# Nanobody substitutions against UPF0235 protein A3840_02065

The target was UPF0235 protein A3840_02065 from Alphaproteobacteria.

Target sequence: MQASGLILHVRVTPNAGRDAIMGVESRDDGTSVLRVRVAAVPDKGKANAALMALLARALDVPKSSLSLVSGETGRIKALAVKGDADLLAARARALA

Starting nanobody, numbered sequentially along the chain: EVQLVESGGGLVQAGGSLRLSCVASGITIAGRGLAWYRQPPGNERDWVATIFLAITMYADSVKGRFTVSRDNAKNTLYLQMNSLEPEDTATYYCWDEATKIWGQGTLVTVSS

This is the structural model for those sequences.
Amino acid sequence: MQASGLILHVRVTPNAGRDAIMGVESRDDGTSVLRVRVAAVPDKGKANAALMALLARALDVPKSSLSLVSGETGRIKALAVKGDADLLAARARALA
Amino acid sequence: EVQLVESGGGLVQAGGSLRLSCVASGITIAGRGLAWYRQPPGNERDWVATIFLAITMYADSVKGRFTVSRDNAKNTLYLQMNSLEPEDTATYYCWDEATKIWGQGTLVTVSS
């Protein structure tokens, strides 16, 4: 398998009580997302920054390895995670 | 018994699009590791894309052009292929990670 990372699909709830990864949910359209809550407000990219910090810690990668592919202003976001794809896939399976 | 049945292949002009489907039976696809592979004529089977949980992964050769997705209610895996090139010509196969079962394949021919 020849890949330089993975794409993680998330649903973000900002302005929550605390940062937390809530597990994988299937959506009504048949897609799956990782549910994530962040305490940060959805203002001037604060929620996106908190999301990326939380996920970087959970995946044990530098924050610079994460970038937003889609969903800058929406709750459904896709994040590219750079790195060894097999290692990252194993870490992501542990979050479920 | 686990079965994977691909469809949606055909002849398309370069620059065109196709959507492939892989209907699964004997398993529930939600959350499972599933993949698309392709075998160009006279060549080995190459990995294309994988989906598991909330993760998607792509071979560098198809990034930005192909999208893997699934519809859990229809128990179906999809591969949306855009901006097709003659080099994308291959038989495309669906693969289930847990059972190691392959589909029968669907032929995609991209003409210039």

All structures and binding outcomes described here were predicted by computer, and none was measured in an experiment.

## Trial 1: T50N

T50N came out about level with the starting design in the prediction. In the binder's CDR2, both Thr50 and Asn50 only grazed target Met1, so the exchange of small polar side chains probably had little to disturb. Binder Leu53 lost its contact with target Val24 at no evident cost. The starting sequence remained the working design.

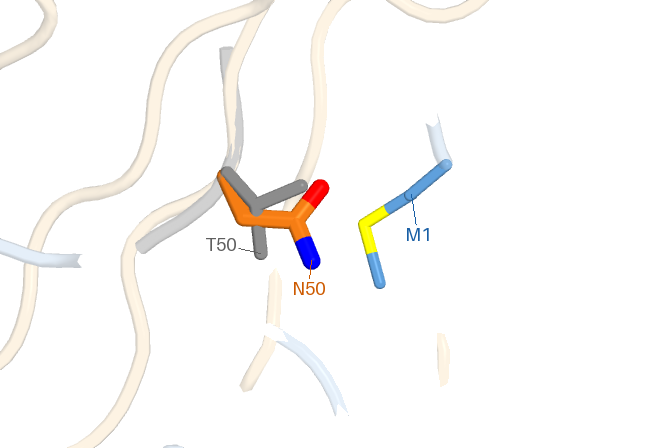
T50N beside target Met1, with the old side chain in gray, the new one in orange and the target in blue. Throughout, dashed lines are the polar contacts of just the one model drawn; the text goes by what most predictions agree on, which may be fewer bonds.

## Trial 2: I55L+E97Q

With I55L+E97Q, predicted affinity fell sharply. Binder Ile55 had rested against target Leu6, Leu8 and Ala92, while Glu97 in CDR3 had formed a salt bridge with target Arg93. The variant could not be placed reliably on the target. Leucine branches differently from isoleucine and glutamine lacks glutamate's charge, so either substitution could have done the damage.

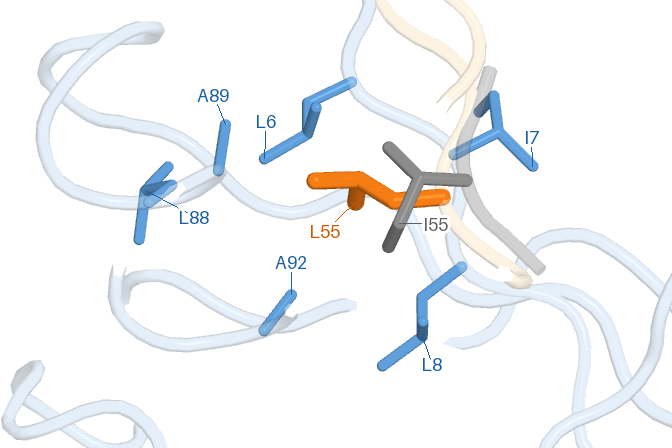
I55L among target Leu6, Leu8, Leu88 and Ala92.

## Trial 3: F52M+I55M+T56D

F52M+I55M+T56D badly underperformed the working design in silico. Binder Met52 kept the phenylalanine's contact with target Ala89 but lost Arg93, and binder Met55 traded target Leu8 for Ala89. Binder Asp56 preserved the hydrogen bonds to target Ile7 and His9, while binder Met57 lost target Met1. Poorer packing by the two flexible new methionines was one possible cause, although the added charge could not be excluded.

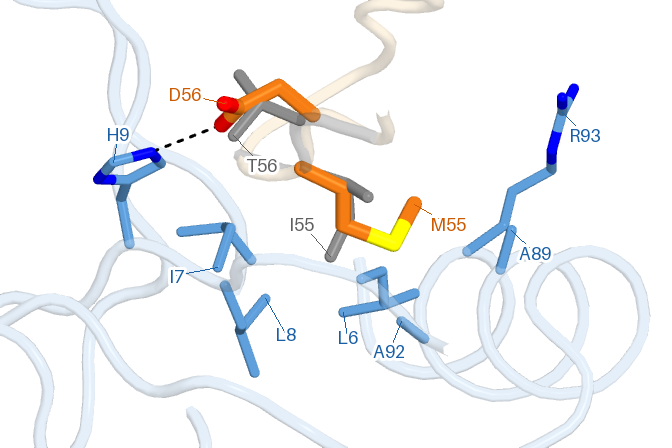
I55M and T56D with target Leu6, Ile7, Leu8, His9, Ala89 and Ala92.

## Trial 4: L53I

L53I was inferior to the working design by the score. Leucine and isoleucine at this CDR2 position both lay against target Val24 and Ala96. The contacts therefore did not explain why moving the side chain's branch closer to the backbone was costly.

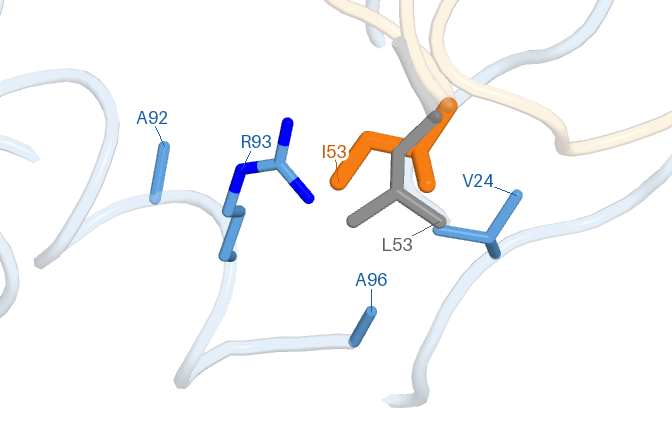
L53I near target Val24, Arg93 and Ala96.

## Trial 5: A54M

A54M raised predicted affinity and entered the working design. Ala54 in the binder's CDR2 had made a backbone hydrogen bond with target His9 and touched target Val33 and Leu34. Methionine kept all of these and also reached Leu8 and Val24 on the target's strands and Ala92 on its helix.

Nearby, binder Ile55 exchanged target Leu8 for Arg93, and binder Phe52 and Leu53 lost target Ala89 and Ala96, respectively. The long nonpolar side chain apparently filled hydrophobic space that alanine had left open, outweighing those losses.

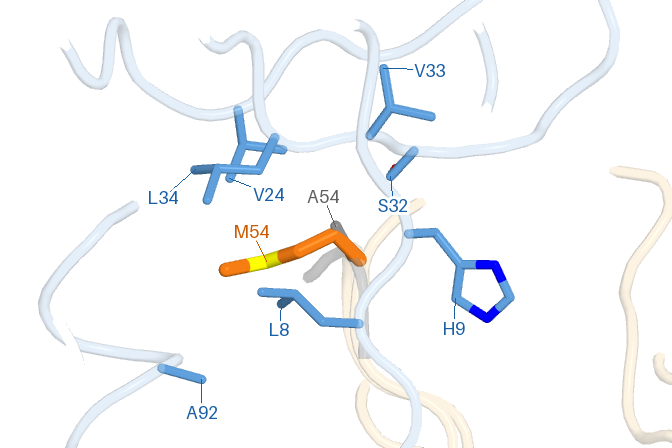
A54M among target Leu8, His9, Val24, Val33, Leu34 and Ala92.

## Trial 6: M54A+T99N

M54A+T99N came out behind the working design in the prediction. Returning to alanine gave up the contacts with target Leu8, Val24 and Ala92, whereas position 99 in CDR3 had no lasting contact as either threonine or asparagine. Since trial 5 had isolated the effect of binder Met54, its removal was the likely cause.

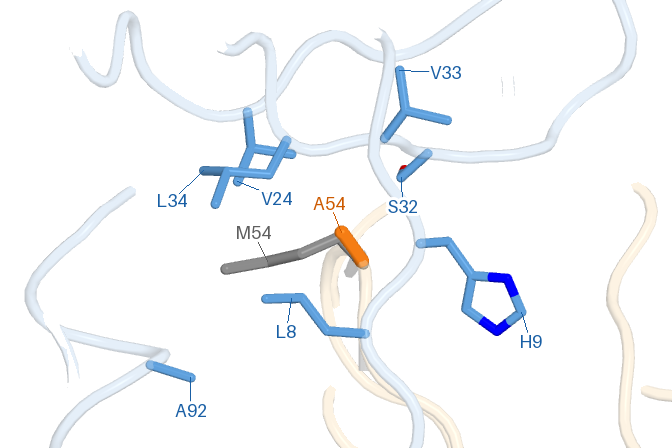
M54A with target Leu8, Val24, Val33, Leu34 and Ala92.

## Trial 7: F52V+I55L

F52V+I55L was far inferior by the score. Binder Phe52 had leaned on target Arg93, which the smaller valine only brushed. Binder Leu55 kept target Ala92 but shifted from Leu6 and Arg93 to Leu8, Leu88 and Ala89. Binder Leu53 gained target Arg93 and Ala96, while binder Tyr58 lost target Ile7 and binder Asp60 lost its bond to the backbone of target Ser4.

I55L had now appeared in two large losses, suggesting that leucine fitted poorly there, though it had not been tried alone.

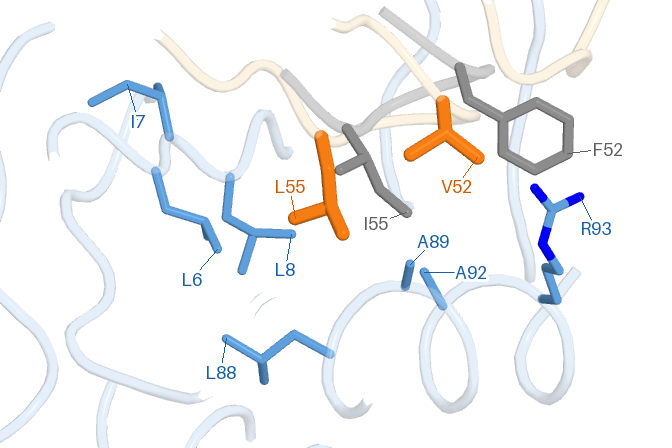
I55L and F52V with target Leu6, Leu8, Leu88, Ala89, Ala92 and Arg93.

## Trial 8: M54A+I55S

After M54A+I55S, predicted affinity fell steeply. No dependable model of the complex emerged, so the new contacts were unknown. Together, binder Met54 and Ile55 had covered a nonpolar patch that included target Leu6, Leu8, Val24 and Ala92. A methyl group and a small polar serine probably offered too little to bury against it.

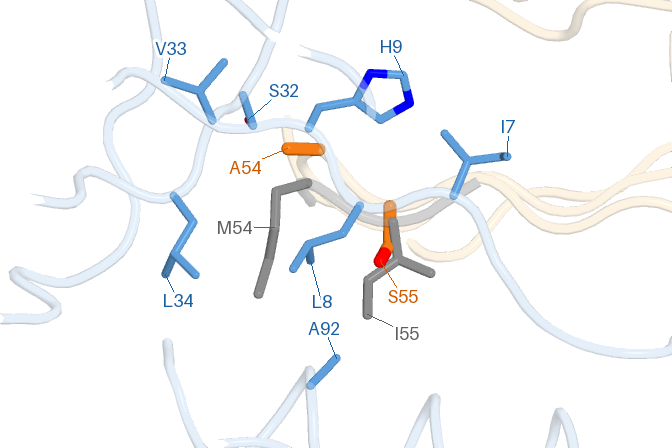
M54A and I55S, laid onto the earlier design's pose, near target Leu8, His9, Leu34 and Ala92.

## Trial 9: L53S+I55W

L53S+I55W finished far behind in the prediction. Binder Leu53 had touched target Val24, and binder Ile55 had met target Leu6, Ala92 and Arg93, but the variant's position on the target was uncertain. Serine removed nonpolar surface and tryptophan may have been too bulky; the two effects could not be separated.

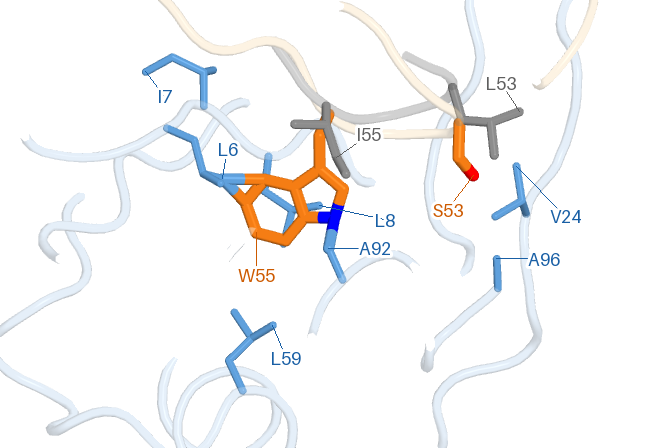
I55W and L53S near target Leu6, Leu8, Val24, Ala92 and Ala96.

## Trial 10: A30N+F52V

A30N+F52V outperformed the working design in silico, and both substitutions were carried forward. Ala30 in CDR1 had made no consistent contact, whereas the asparagine's amide could pair with a polar partner and formed a hydrogen bond with target Ser26. Binder Val52 stayed against target Arg93, now joined by binder Leu53, although binder Asp60 lost its bond to the backbone of target Ser4.

The new hydrogen bond was a plausible contributor, but neither substitution was isolated. Valine's acceptance here also pointed toward I55L as the trouble in trial 7.

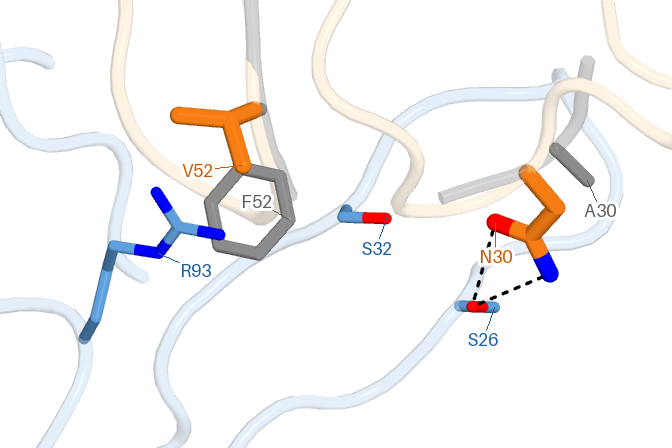
F52V and A30N with target Ser26, Ser32 and Arg93.

## Trial 11: T56A

T56A lowered predicted affinity. The backbone hydrogen bond between binder position 56 and target Ile7 survived, but the bond to target His9 disappeared with the threonine's hydroxyl. A new contact between binder Trp47 and target Met1 did not compensate. This single substitution suggested that the side chain's bond to the histidine added to what backbone pairing supplied.

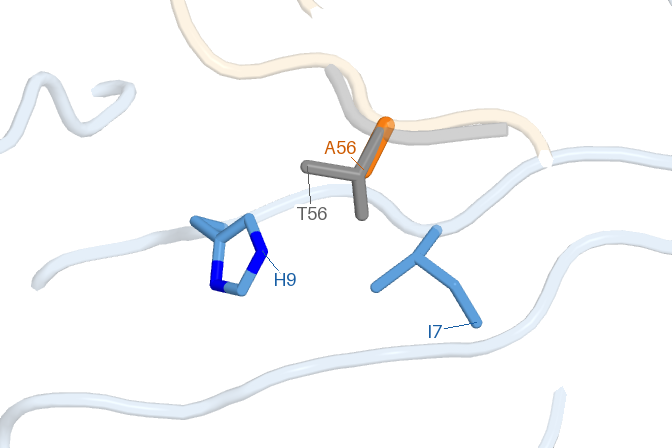
T56A beside target Ile7 and His9.

## Trial 12: G31N+T56E+A59V

G31N+T56E+A59V came out ahead in the prediction and became the working design. Gly31 in CDR1 had scarcely reached target Ser32, whereas asparagine hydrogen-bonded to both Ser26 and Ser32. Binder Glu56 retained the bonds to target Ile7 and His9, and its longer side chain also lay against the histidine. Binder Val59 reached target Gln2, where alanine had made no stable contact.

Elsewhere, binder Met57 gained target Ala85, binder Asp60 regained the backbone of target Ser4, and binder Tyr58 loosened from target Ile7. Each substitution added a contact, so none could take sole credit.

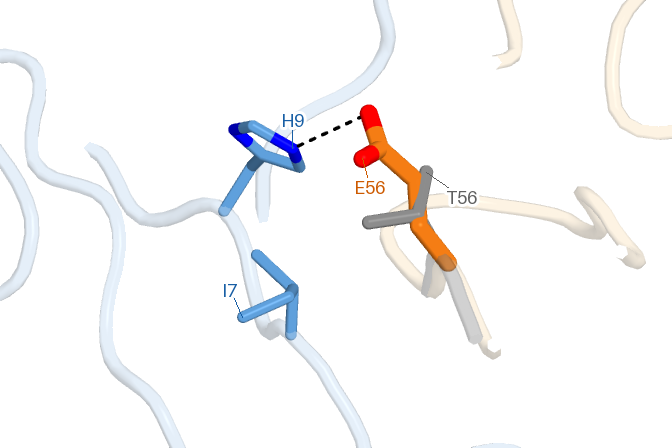
T56E beside target Ile7 and His9.

## Trial 13: I55L+E56A+Y58V

I55L+E56A+Y58V underperformed in silico by a wide margin, and no trustworthy complex was obtained. Alanine removed the binder side chain that had engaged target His9, echoing trial 11, and leucine at binder position 55 again accompanied a large loss. Binder Tyr58 had only skimmed target Gln2, Ala3 and Ile7, but its replacement could also have contributed.

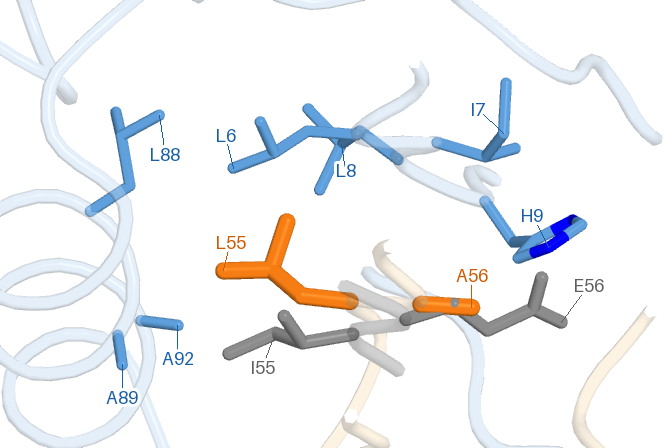
I55L and E56A with target Leu6, Ile7, Leu8, His9 and Ala92.

## Trial 14: E56D+Y58E

With E56D+Y58E, predicted affinity fell a long way. Binder Asp56, one methylene shorter than glutamate, kept the backbone bond to target Ile7 but neither bonded to nor rested against His9. Binder Glu58 made only a glancing contact with target Ala3. Binder Lys63 also lost its bond to target Ser4, and binder Ile55 traded target Arg93 for Leu8.

Losing the histidine probably mattered. Aspartate had reached it in trial 3, however, so length alone was an incomplete explanation, and the new charge at position 58 may have shared the blame.

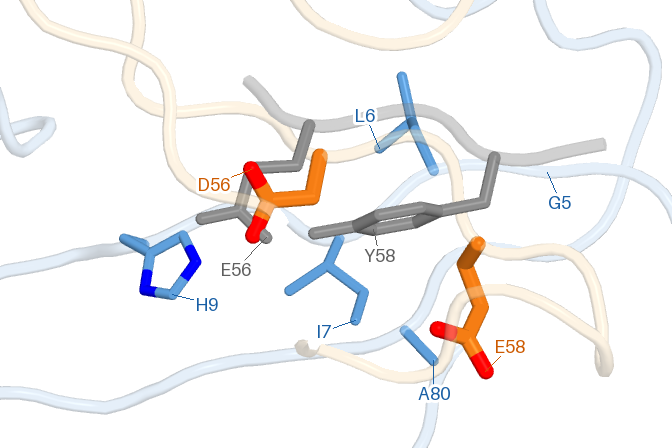
E56D and Y58E near target Gly5, Leu6, Ile7 and His9.

## Trial 15: I55F+M57V

I55F+M57V left predicted affinity about unchanged, and the working design stayed as it was. Binder Phe55 kept the isoleucine's contacts with target Leu6, Ala92 and Arg93 and added Leu8 and Ala89. Binder Met57 had sat against target Leu6, Ala85 and Ala89, whereas the shorter valine made only faint contacts. A gain at one position may have offset a loss at the other. At least in this pairing, position 55 had room for an aromatic ring.

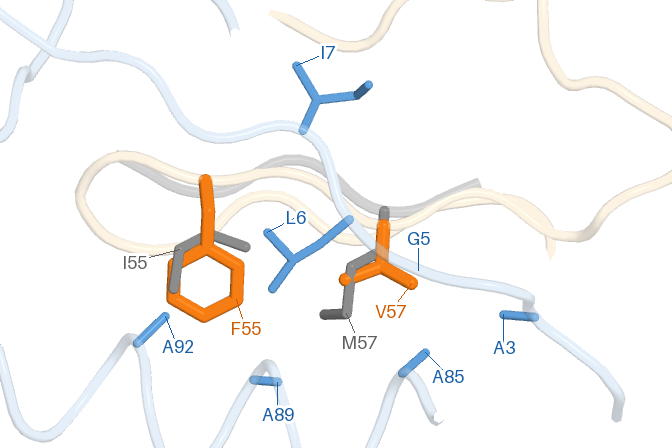
I55F and M57V with target Leu6, Ala85, Ala89 and Ala92.

## Trial 16: N31T+M57Q

N31T+M57Q proved inferior by the score. Binder Thr31 lacked the asparagine's hydrogen bonds to target Ser26 and Ser32, and neighboring binder Asn30 lost Ser26 too. Binder Gln57 kept target Leu6 and bonded to the backbone of target Gly5 and Ala85, but gave up methionine's packing against the helix. Binder Lys63 gained a bond to the backbone of target Ser4. The new polar contacts apparently did not repay the combined losses.

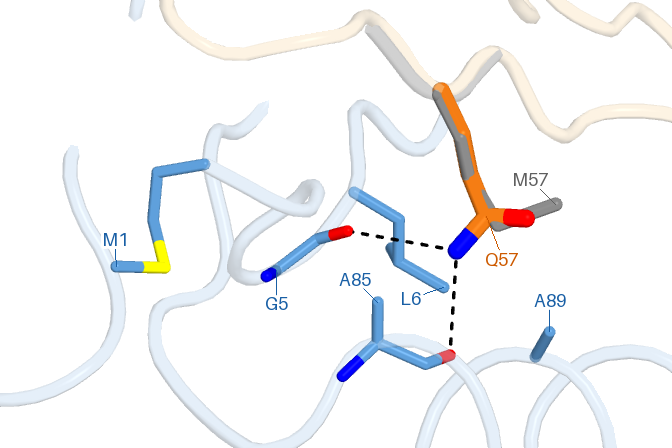
M57Q among target Gly5, Leu6, Ala85 and Ala89.

## Trial 17: M54Q+V59A

M54Q+V59A came out behind in the prediction. Binder Gln54 retained most of methionine's neighbors and formed a hydrogen bond to the backbone of target Ala92, but no longer packed against that residue or His9. Binder Ala59 hardly reached target Gln2, and binder Asp60 lost the backbone of target Ser4. Placing an amide among hydrophobic side chains may have been costly, as may the loss of the valine's contact.

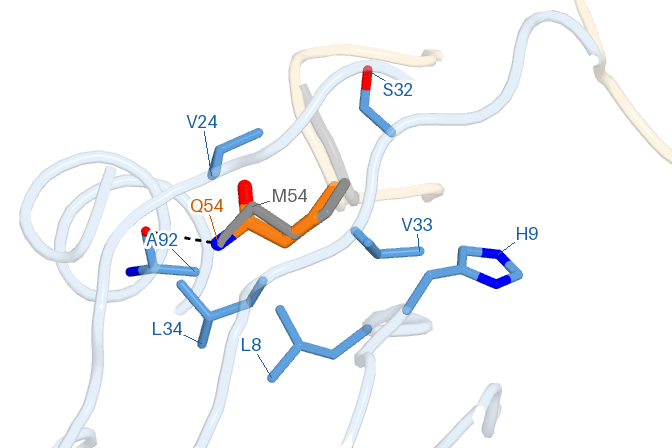
M54Q among target Leu8, His9, Val24, Val33, Leu34 and Ala92.

## Trial 18: N31L+M54L+E56I

N31L+M54L+E56I heavily underperformed in silico, with no bound arrangement reliable enough to interpret. Nonpolar side chains could not have reproduced the hydrogen bonds from binder Asn31 to target Ser26 and Ser32, or from binder Glu56 to target His9. Branched leucine might also have fitted the space around binder position 54 less well than methionine.

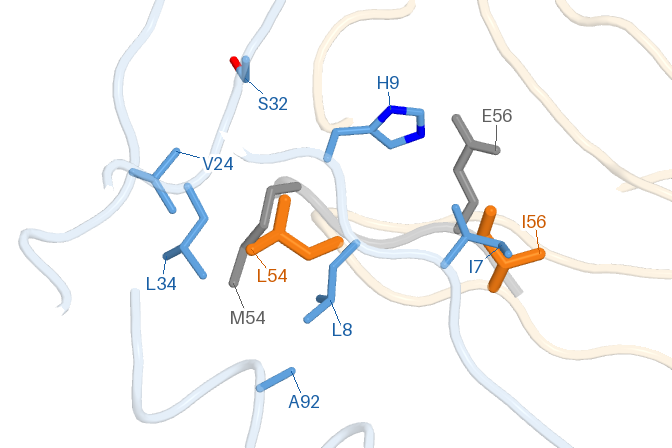
M54L and E56I with target Ile7, Leu8, His9, Val24 and Leu34.

## Trial 19: V52Y+V59L+E97A

Under V52Y+V59L+E97A, predicted affinity fell. Binder Tyr52 and Leu59 kept their predecessors' contacts with target Arg93 and Gln2, respectively, but binder Ala97 lost the salt bridge to Arg93. Binder Asn30 and Asn31 also lost their bonds to the target serines, while binder Tyr58 regained target Ile7. The missing polar interactions were a reasonable explanation, though no substitution was isolated.

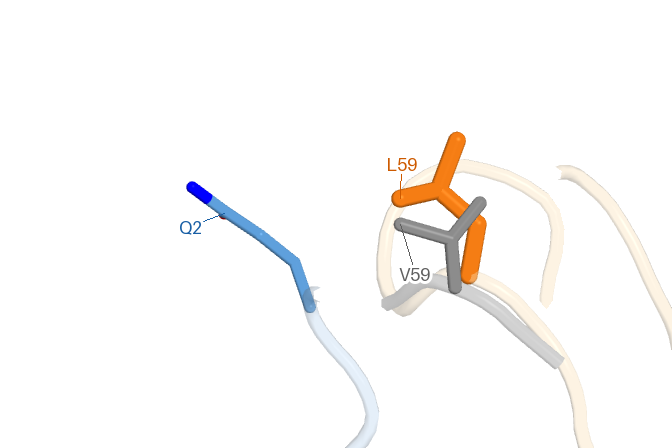
V59L beside target Gln2.

## The final design

The best design was the one from trial 12, which carried A30N+G31N+F52V+A54M+T56E+A59V. It came out far ahead of the starting nanobody in the prediction, and its interface was modelled with confidence.

Final sequence: EVQLVESGGGLVQAGGSLRLSCVASGITINNRGLAWYRQPPGNERDWVATIVLMIEMYVDSVKGRFTVSRDNAKNTLYLQMNSLEPEDTATYYCWDEATKIWGQGTLVTVSS

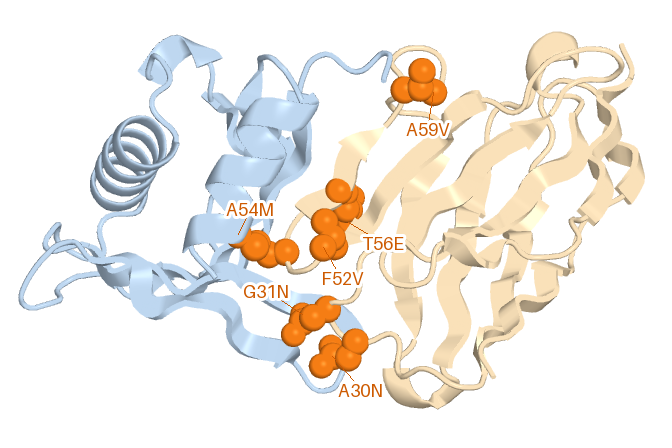
The whole final complex, with the target in pale blue, the binder in pale orange and the side chains that differ from the start as orange spheres.

## What the predictions favored for this target

The predictions favored a CDR2 that paired its backbone with target Ile7 and His9 and placed nonpolar side chains between the target's strands and helix. Binder Met54 had the clearest support, reaching target Leu8, Val24 and Ala92 where alanine could not. Binder Leu53, Ile55 and Met57 completed this surface. Valine sufficed at position 52, and Phe55 was tolerated alongside Val57.

Around that core, the favored binder carried polar partners: Glu56 for target His9, Asn30 and Asn31 for target Ser26 and Ser32, Glu97 for target Arg93, and framework Asp60 and Lys63 for target Ser4. Binder Trp47 and Val59 covered the target's N-terminal loop.

Single substitutions in the binder argued against isoleucine at 53 and alanine at 54 or 56. Combined substitutions argued, less directly, against leucine, methionine, serine or tryptophan at 55, glutamine at 54 or 57, aspartate at 56, and removal of Asn31 or the charge at 97. Even conservative exchanges between leucine and isoleucine accompanied predicted losses, so the core appeared to need the right shape as well as hydrophobicity.